Fitting a helical minibinder to a bacterial CBS domain protein

A site that mixes oily and polar side chains poses a chemical problem: a binder has to cover the nonpolar surface without leaving buried charges or hydrogen-bonding groups unpaired. The target here, a bacterial CBS domain-containing protein, offered such a site, with phenylalanines and leucines lying among histidines and charged residues on helices and loops.

Target sequence: MLVKNVMRKDVITVERATTLRELMNIFHKYTFHTIPVIEDEKIIGIVELEHLCRVFQPHPLHIHELLKTVPFLQEEERDIFELDITAEMAELCLVDDIMERKFLTVKENATVQEAQRLMKLHQTQRLLVVNKKNNLMGMINLFDIILSLFKEKGIY

The starting design was a 65-residue minibinder with two helices: SMSEEERLAEIARDFLERYGRAHEAIHELVGLAAEDGRYWRLFRAALAEEERLIDEFVRKVEEVL

The two are predicted to dock like this:
Amino acid sequence: MLVKNVMRKDVITVERATTLRELMNIFHKYTFHTIPVIEDEKIIGIVELEHLCRVFQPHPLHIHELLKTVPFLQEEERDIFELDITAEMAELCLVDDIMERKFLTVKENATVQEAQRLMKLHQTQRLLVVNKKNNLMGMINLFDIILSLFKEKGIY
Amino acid sequence: SMSEEERLAEIARDFLERYGRAHEAIHELVGLAAEDGRYWRLFRAALAEEERLIDEFVRKVEEVL
Repeated sequence: MLVKNVMRKDVITVERATTLRELMNIFHKYTFHTIPVIEDEKIIGIVELEHLCRVFQPHPLHIHELLKTVPFLQEEERDIFELDITAEMAELCLVDDIMERKFLTVKENATVQEAQRLMKLHQTQRLLVVNKKNNLMGMINLFDIILSLFKEKGIY
Repeated sequence: SMSEEERLAEIARDFLERYGRAHEAIHELVGLAAEDGRYWRLFRAALAEEERLIDEFVRKVEEVL
């Protein structure tokens, strides 16, 4: 079974200048966890739902040091972290500011076993799928591979 | 007792049901969190739950195989 036979082909992409608000709306509207960033038809990075959580957290060390020196603020620590996202950040922050430049790809004609091996080796459950020219063709998830193999063998 | 194939099918059905609910919740919560920062805690919790379900699925499959 080849990666191209299992991969999700209807991939949504963004670009450097996409705002965080636009990105969050895309994540709200579509069911993808990882969105490739494209420039001049090339993959230049990725944005993931997990990255949103890290971008909007305050600098934990700085806040913890402040809380140690101003005891009455320690009771408000939970509320401080809950105010990490503002409308201003959503409009001013761009994909270019938060994208991960390190990403993993697999060729569309690779076997799903090779994709599984790459996922295990790099401790990831998602790969971008590219053609011979490194153009984006889709995305593949570990659980989709497993479930597709089950269906092919009549298990599920 | 259940065959290997029957055990794998049960694992797959259980995962699909639980993952589907967690996955849908995550995408709704990101929309809410875009408008209200108080939803970020729930969004983080739902992400953690989805990752746990995926890891559990993979582990259960490996234990059968």

Every structure and binding outcome below was computed, and none was measured. Each step added mutations to the best design so far, called the reference, and was judged against it. Residues belong to the binder unless identified as the target's.

1. The first step combined H27->W and V30->W on helix 1 with D55->Q on helix 2. The starting design could not be placed reliably on the target, so the old contacts were unknown. Predicted affinity fell, and the start remained the reference. The mutant had no dependable placement either, leaving no structural explanation.

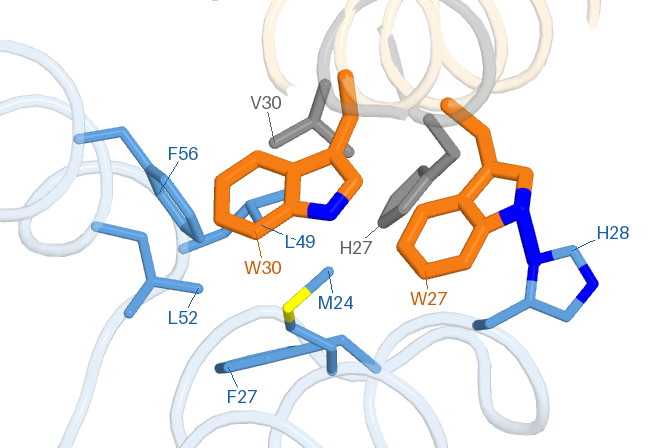
H27->W and V30->W near target M24, F27, H28 and L49, with the old binder laid onto the new pose, old side chains gray, new ones orange and target residues blue. Dashes in these pictures mark polar contacts in a single prediction; the text counts only contacts that most of the models share.

2. H27->F on helix 1 came with W40->F and I54->M on helix 2, again with the old contacts unknown. This set was predicted to strengthen binding and became the reference. Binder F27 nestled against target F27, T31, F32, H33 and L49, with a backbone hydrogen bond to target H28. F40 met target L52, C53 and F56, while M54 reached target F143. Covering these largely nonpolar patches probably helped settle the binder, though no single mutation could be credited.

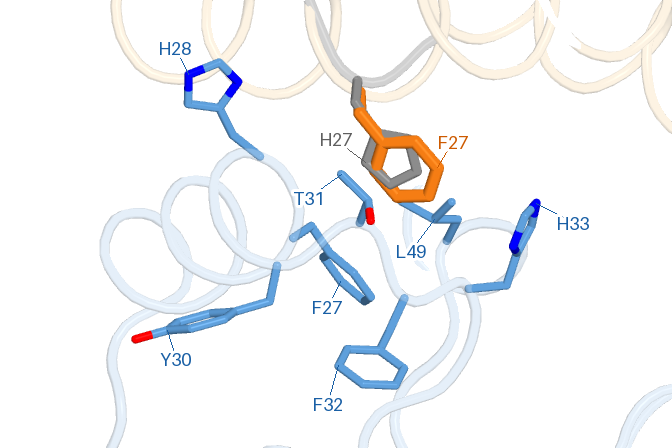
H27->F among target F27, H28, T31, F32, H33 and L49.

3. A12->L and I26->V both altered helix 1, where A12 rested on target F150 and I26 grazed target L49. Predicted affinity rose sharply, and both were carried forward. L12 contacted target F143, L147, F150 and Y156, whereas V26 stayed marginal. Elsewhere, E4 gained a salt bridge to target K153 and V61 reached target I146, while L16 eased off target F143. Leucine probably filled a hydrophobic hollow that alanine's methyl group could not.

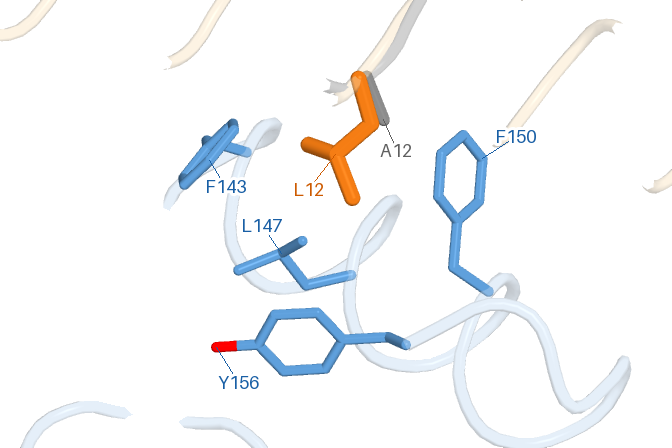
A12->L beside target F143, L147, F150 and Y156.

4. Next came A34->Y, R41->S and D55->H. On helix 1, A34 touched target M24 and made a backbone hydrogen bond to target R21; on helix 2, R41 formed a salt bridge with target E82 and D55 hydrogen-bonded to target Q125. The mutations were predicted to destabilize the complex greatly and were dropped. H55 kept its bond and Y34 still met target M24, but the links to target R21, including the E35 salt bridge, vanished. S41 made no lasting contact, and V30 and F40 lost some packing. A bulky tyrosine, the missing charge or both may have loosened this end.

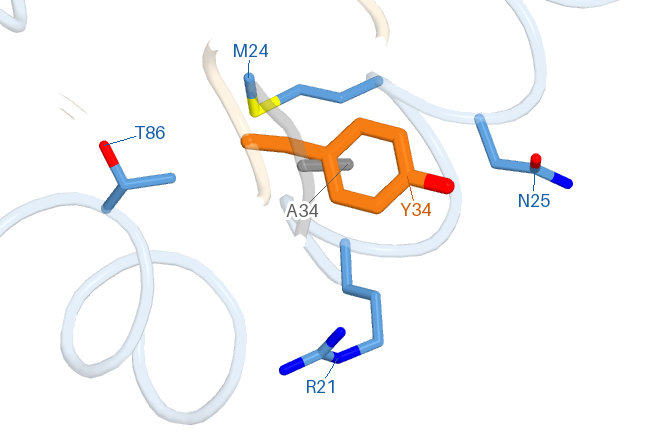
A34->Y near target R21, M24, N25 and T86.

5. F27->A was paired with V61->I. Binder F27 lay against target F27, L49 and the target's T31 to H33 loop, and V61, late in helix 2, touched target I146 and F150. Predicted affinity fell steeply, so the reference stood. A27 retained only the backbone hydrogen bond, I61 touched just target F150, and F57 lost its contact with that residue. Removing the ring was the likeliest cause, although it was not tested alone.

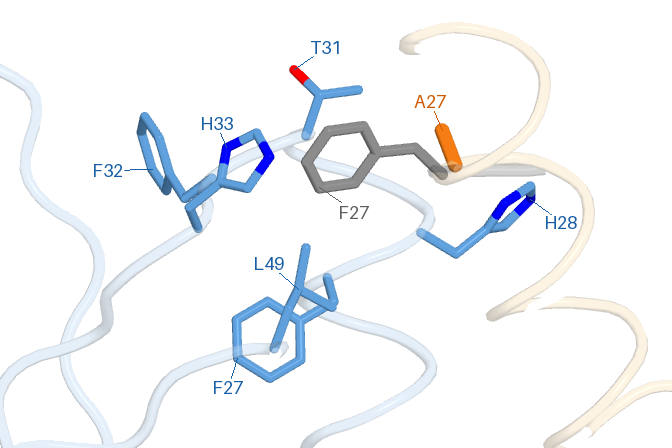
F27->A facing target F27, H28, T31, F32, H33 and L49.

6. This step made F27->H, G37->P and E51->K. Binder F27 occupied its patch by the target loop; on helix 2, G37 skimmed target L83 and T86, and E51 sat near the like-charged target E50. Predicted affinity was essentially unchanged, and the reference stayed. H27 packed less widely, against target T31, but added hydrogen bonds to the backbone of target F27 and Y30. P37 met target T86, and K51 had no steady partner. The new contacts or relief of charge repulsion may have offset the lost packing.

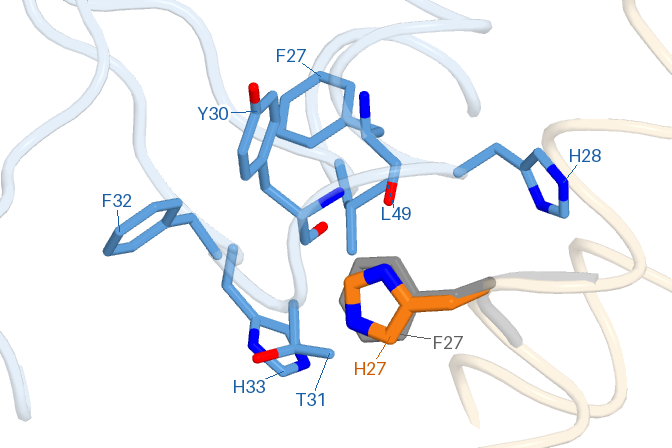
F27->H alongside target F27, H28, Y30 and T31.

7. F27->L and G37->P replaced the same ring by the target loop and the same glycine near target L83 and T86. The pair was predicted to weaken binding severely and was discarded. L27 held only the backbone hydrogen bond, P37 again met target T86, and F40 lost target L52. Hydrophobicity alone seemed insufficient at position 27, perhaps because branched leucine cannot mimic a flat ring, though proline may have contributed.

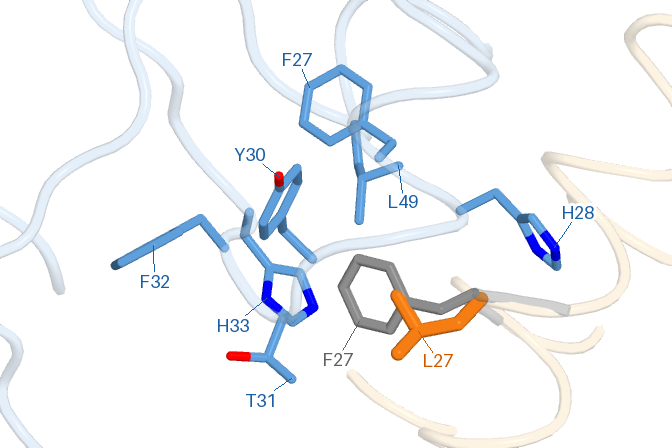
F27->L with target F27, T31, F32, H33 and L49.

8. V26->L, G37->K and R44->A were tried together. V26 lightly touched target L49, G37 bordered target L83 and T86, and R44 on helix 2 lay against target C53 while pairing with target E82. Predicted affinity declined, and none was kept. L26 packed against target L49 and K37 against target D84, but A44 hardly reached target C53. Binder F27 also lost its backbone hydrogen bond, and V30 left target M24. These losses and the missing salt bridge apparently outweighed the added packing.

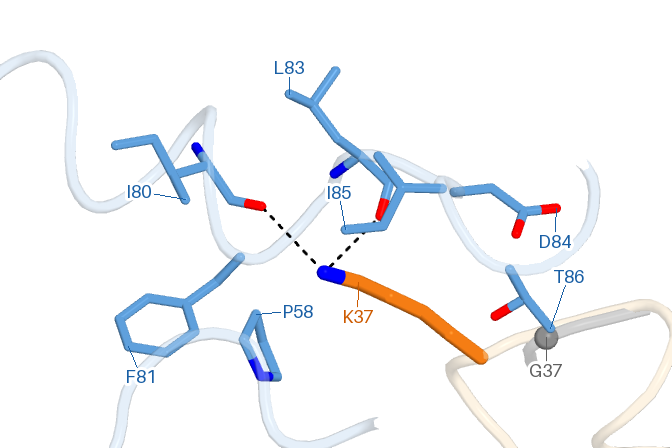
G37->K near target L83, D84, I85 and T86.

9. E5->R and E50->K reversed a charge on each helix. E5 had leaned on target I155, and binder E50 had both packed against and hydrogen-bonded to target H33. The reversals were predicted to destabilize the complex, leaving the reference in place. R5 bonded to the backbone of target K153, but K50 only brushed target H33, which binder F27 also lost. Glutamate may have held that histidine in a useful position.

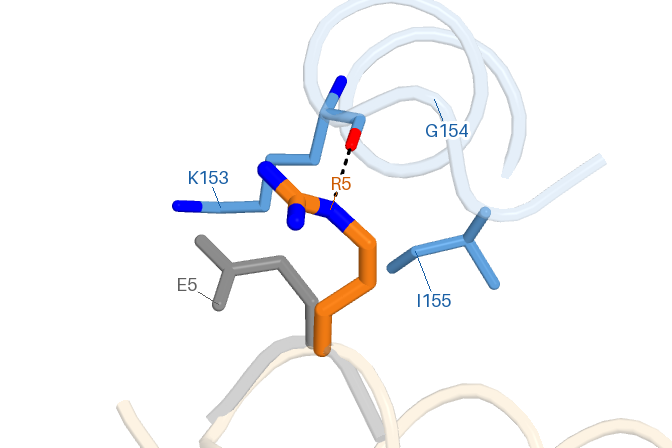
E5->R beside target K153, G154 and I155.

10. H23->N on helix 1 accompanied V58->L on helix 2. H23 had glancing contact with target T31 and H33, and V58 rested on target L142. Predicted affinity rose, making this the new reference. N23 just reached target H33 and L58 stayed on target L142, while D55 lost its hydrogen bond and F57 and V61 each shed some packing. The longer leucine may have fitted better, but the contacts did not explain the gain.

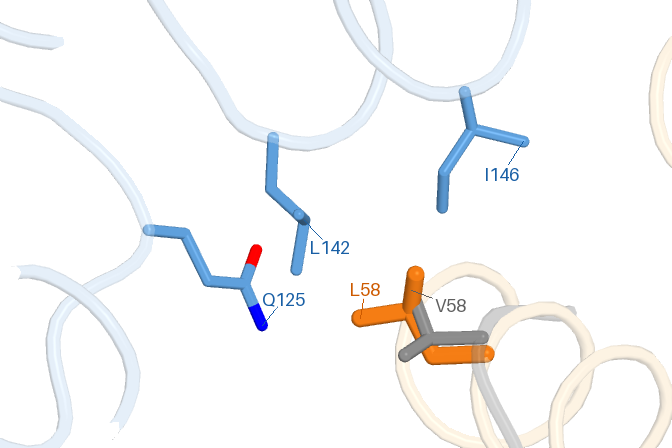
V58->L near target Q125, L142 and I146.

11. S1->G, E4->K and L16->M changed the N-terminus and helix 1. S1 had no lasting partner, E4 now only grazed target K153, and L16 skirted target F143. Computed binding held about level, and the mutations were not adopted. G1 and K4 stayed clear of the target, while M16 settled against target F143. These positions seemed peripheral, although small effects could have cancelled.

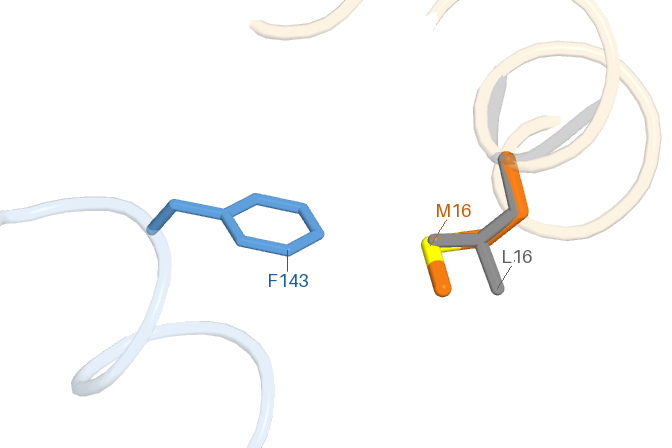
L16->M next to target F143.

12. L12->A and F40->L changed a residue on each helix. L12 sat among target F143, L147, F150 and Y156, and F40 covered target L52, C53 and F56. A large fall in predicted affinity ruled the pair out. A12 kept only target F150 and L40 only target F56, and extra packing by L16 and F43 did not compensate. Both smaller side chains probably left hydrophobic surface uncovered, in agreement with step 3, but their shares could not be separated.

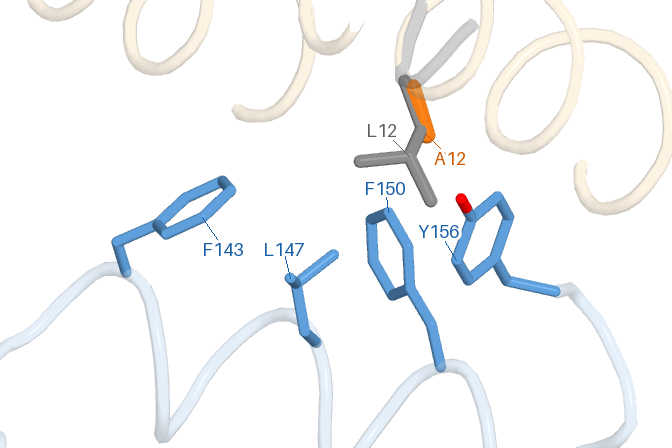
L12->A facing target F143, L147, F150 and Y156.

13. R13->E joined L16->M on helix 1, where R13 made no consistent contact and L16 lay at the edge of target F143. The complex was predicted to be about as stable as before, so the reference was retained. E13 found no partner, M16 again packed against target F143, and R41 gained a hydrogen bond to the backbone of target E82. As in step 11, added contact brought no evident benefit.

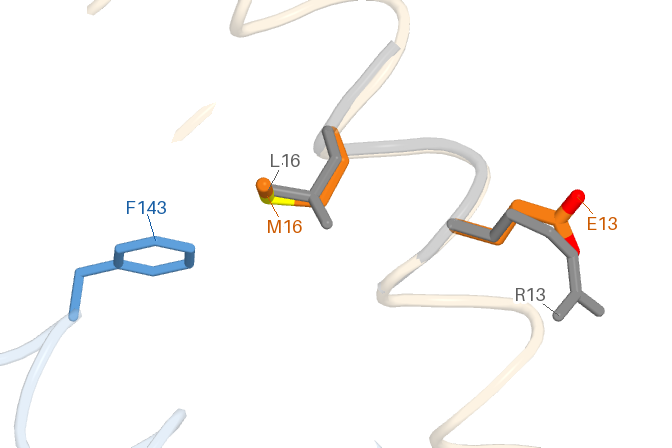
L16->M and R13->E, shown with target F143.

14. S3->T in the N-terminal loop and E24->R on helix 1 replaced residues that did not engage the target. Predicted affinity hardly moved, and neither was kept. The new side chains were equally unengaged, which probably explained the tolerance, although F43 picked up contact with target C53.

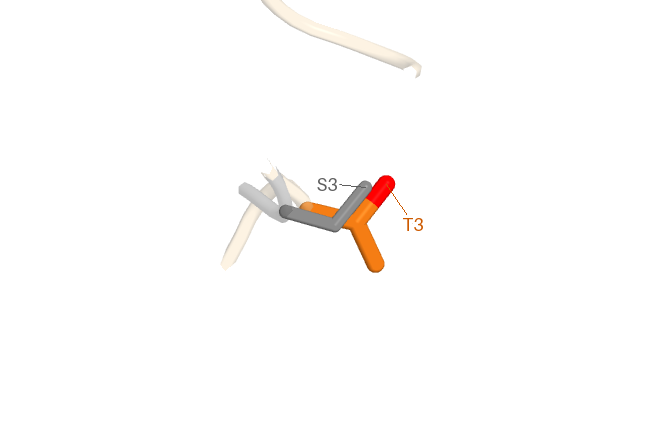
S3->T, with no target residue close enough to be drawn.

15. R13->E was combined with E35->D. R13 lay off the interface, while E35, at the end of helix 1, formed a salt bridge with target R21. No clear change in binding was predicted, and the reference stood. E13 remained free and D35 preserved the bridge, suggesting that either acidic side chain could reach the flexible arginine.

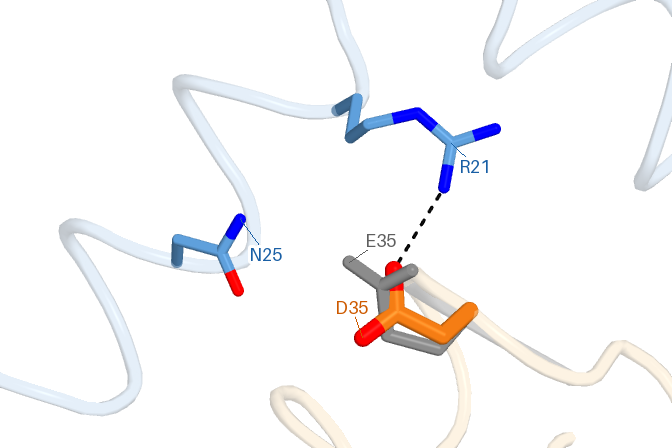
E35->D beside target R21 and N25.

16. F27->R and D55->E replaced the ring by the target loop and an aspartate that now barely reached target Q125. They were predicted to weaken binding and were set aside. R27 kept the backbone hydrogen bond and lay along target H28 and T31, but no longer covered target F27, F32, H33 or L49. E55 had no stable contact. A charged, flexible chain was probably a poor match for this largely aromatic patch.

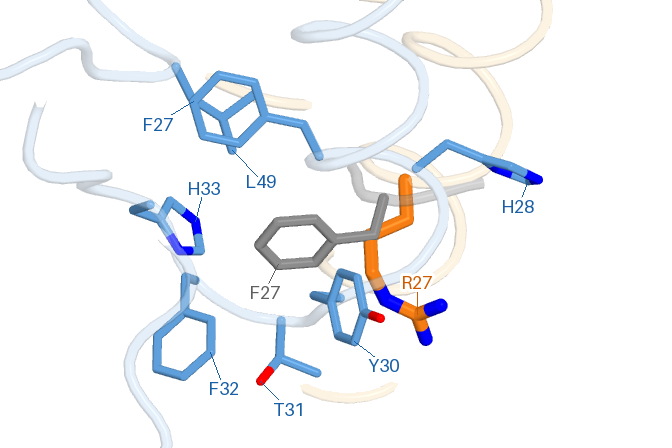
F27->R among target F27, H28, T31, F32, H33 and L49.

17. V26->M and F27->H altered neighbors on helix 1, one grazing target L49 and the other spread over target F27, L49 and the nearby loop. Predicted affinity dropped, and the reference was unchanged. M26 packed against target H33 and L49, while H27 repeated its hydrogen bonds and narrower packing from step 6. Histidine may have carried a cost that the other mutations masked in that step, or methionine may have been unfavorable itself.

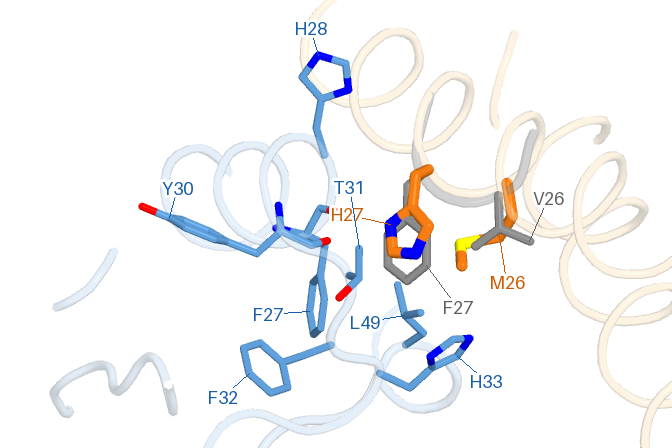
F27->H and V26->M near target F27, Y30, T31, H33 and L49.

The best design overall came from step 10 and carried A12->L, H23->N, I26->V, H27->F, W40->F, I54->M and V58->L. It had a confidently modelled interface and was predicted to bind far more strongly than the start.

Final sequence: SMSEEERLAEILRDFLERYGRANEAVFELVGLAAEDGRYFRLFRAALAEEERLMDEFLRKVEEVL

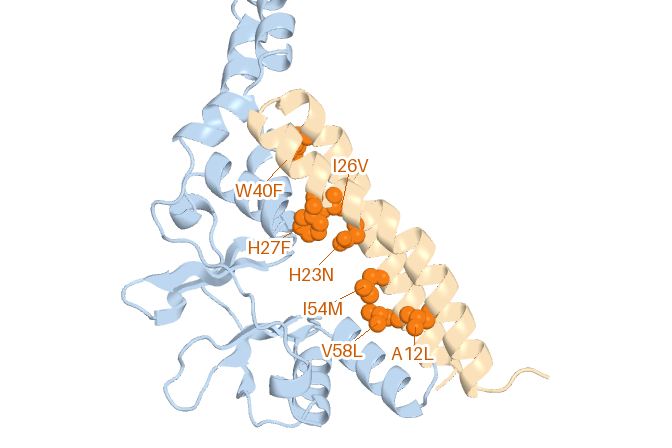
The whole final complex, with the target pale blue, the binder pale orange and side chains that differ from the start as orange spheres.

The predictions favored a binder that covered the target's hydrophobic patches with well-fitted side chains. The apparent anchors were leucine at position 12, against target F143, L147, F150 and Y156; phenylalanine at 27, against target F27, L49 and the target's T31 to H33 loop; and phenylalanine at 40, against target L52, C53 and F56. Nonpolar L8, F15, V30, F43, L47, M54, F57, L58 and V61 completed that face. Around it, the predictions favored a small residue at 34, an acid at 35 for target R21, glutamate at 50 for target H33, and keeping the arginines at 41 and 44, though each preference was inferred from mutations made in combination.

Positions 1, 3, 4, 13, 16 and 24 tolerated the changes tried. By these predictions, the things to avoid were shrinking the anchors, replacing the ring at 27 with an aliphatic or charged chain, and adding bulk at the rim while giving up its salt bridges and hydrogen bonds.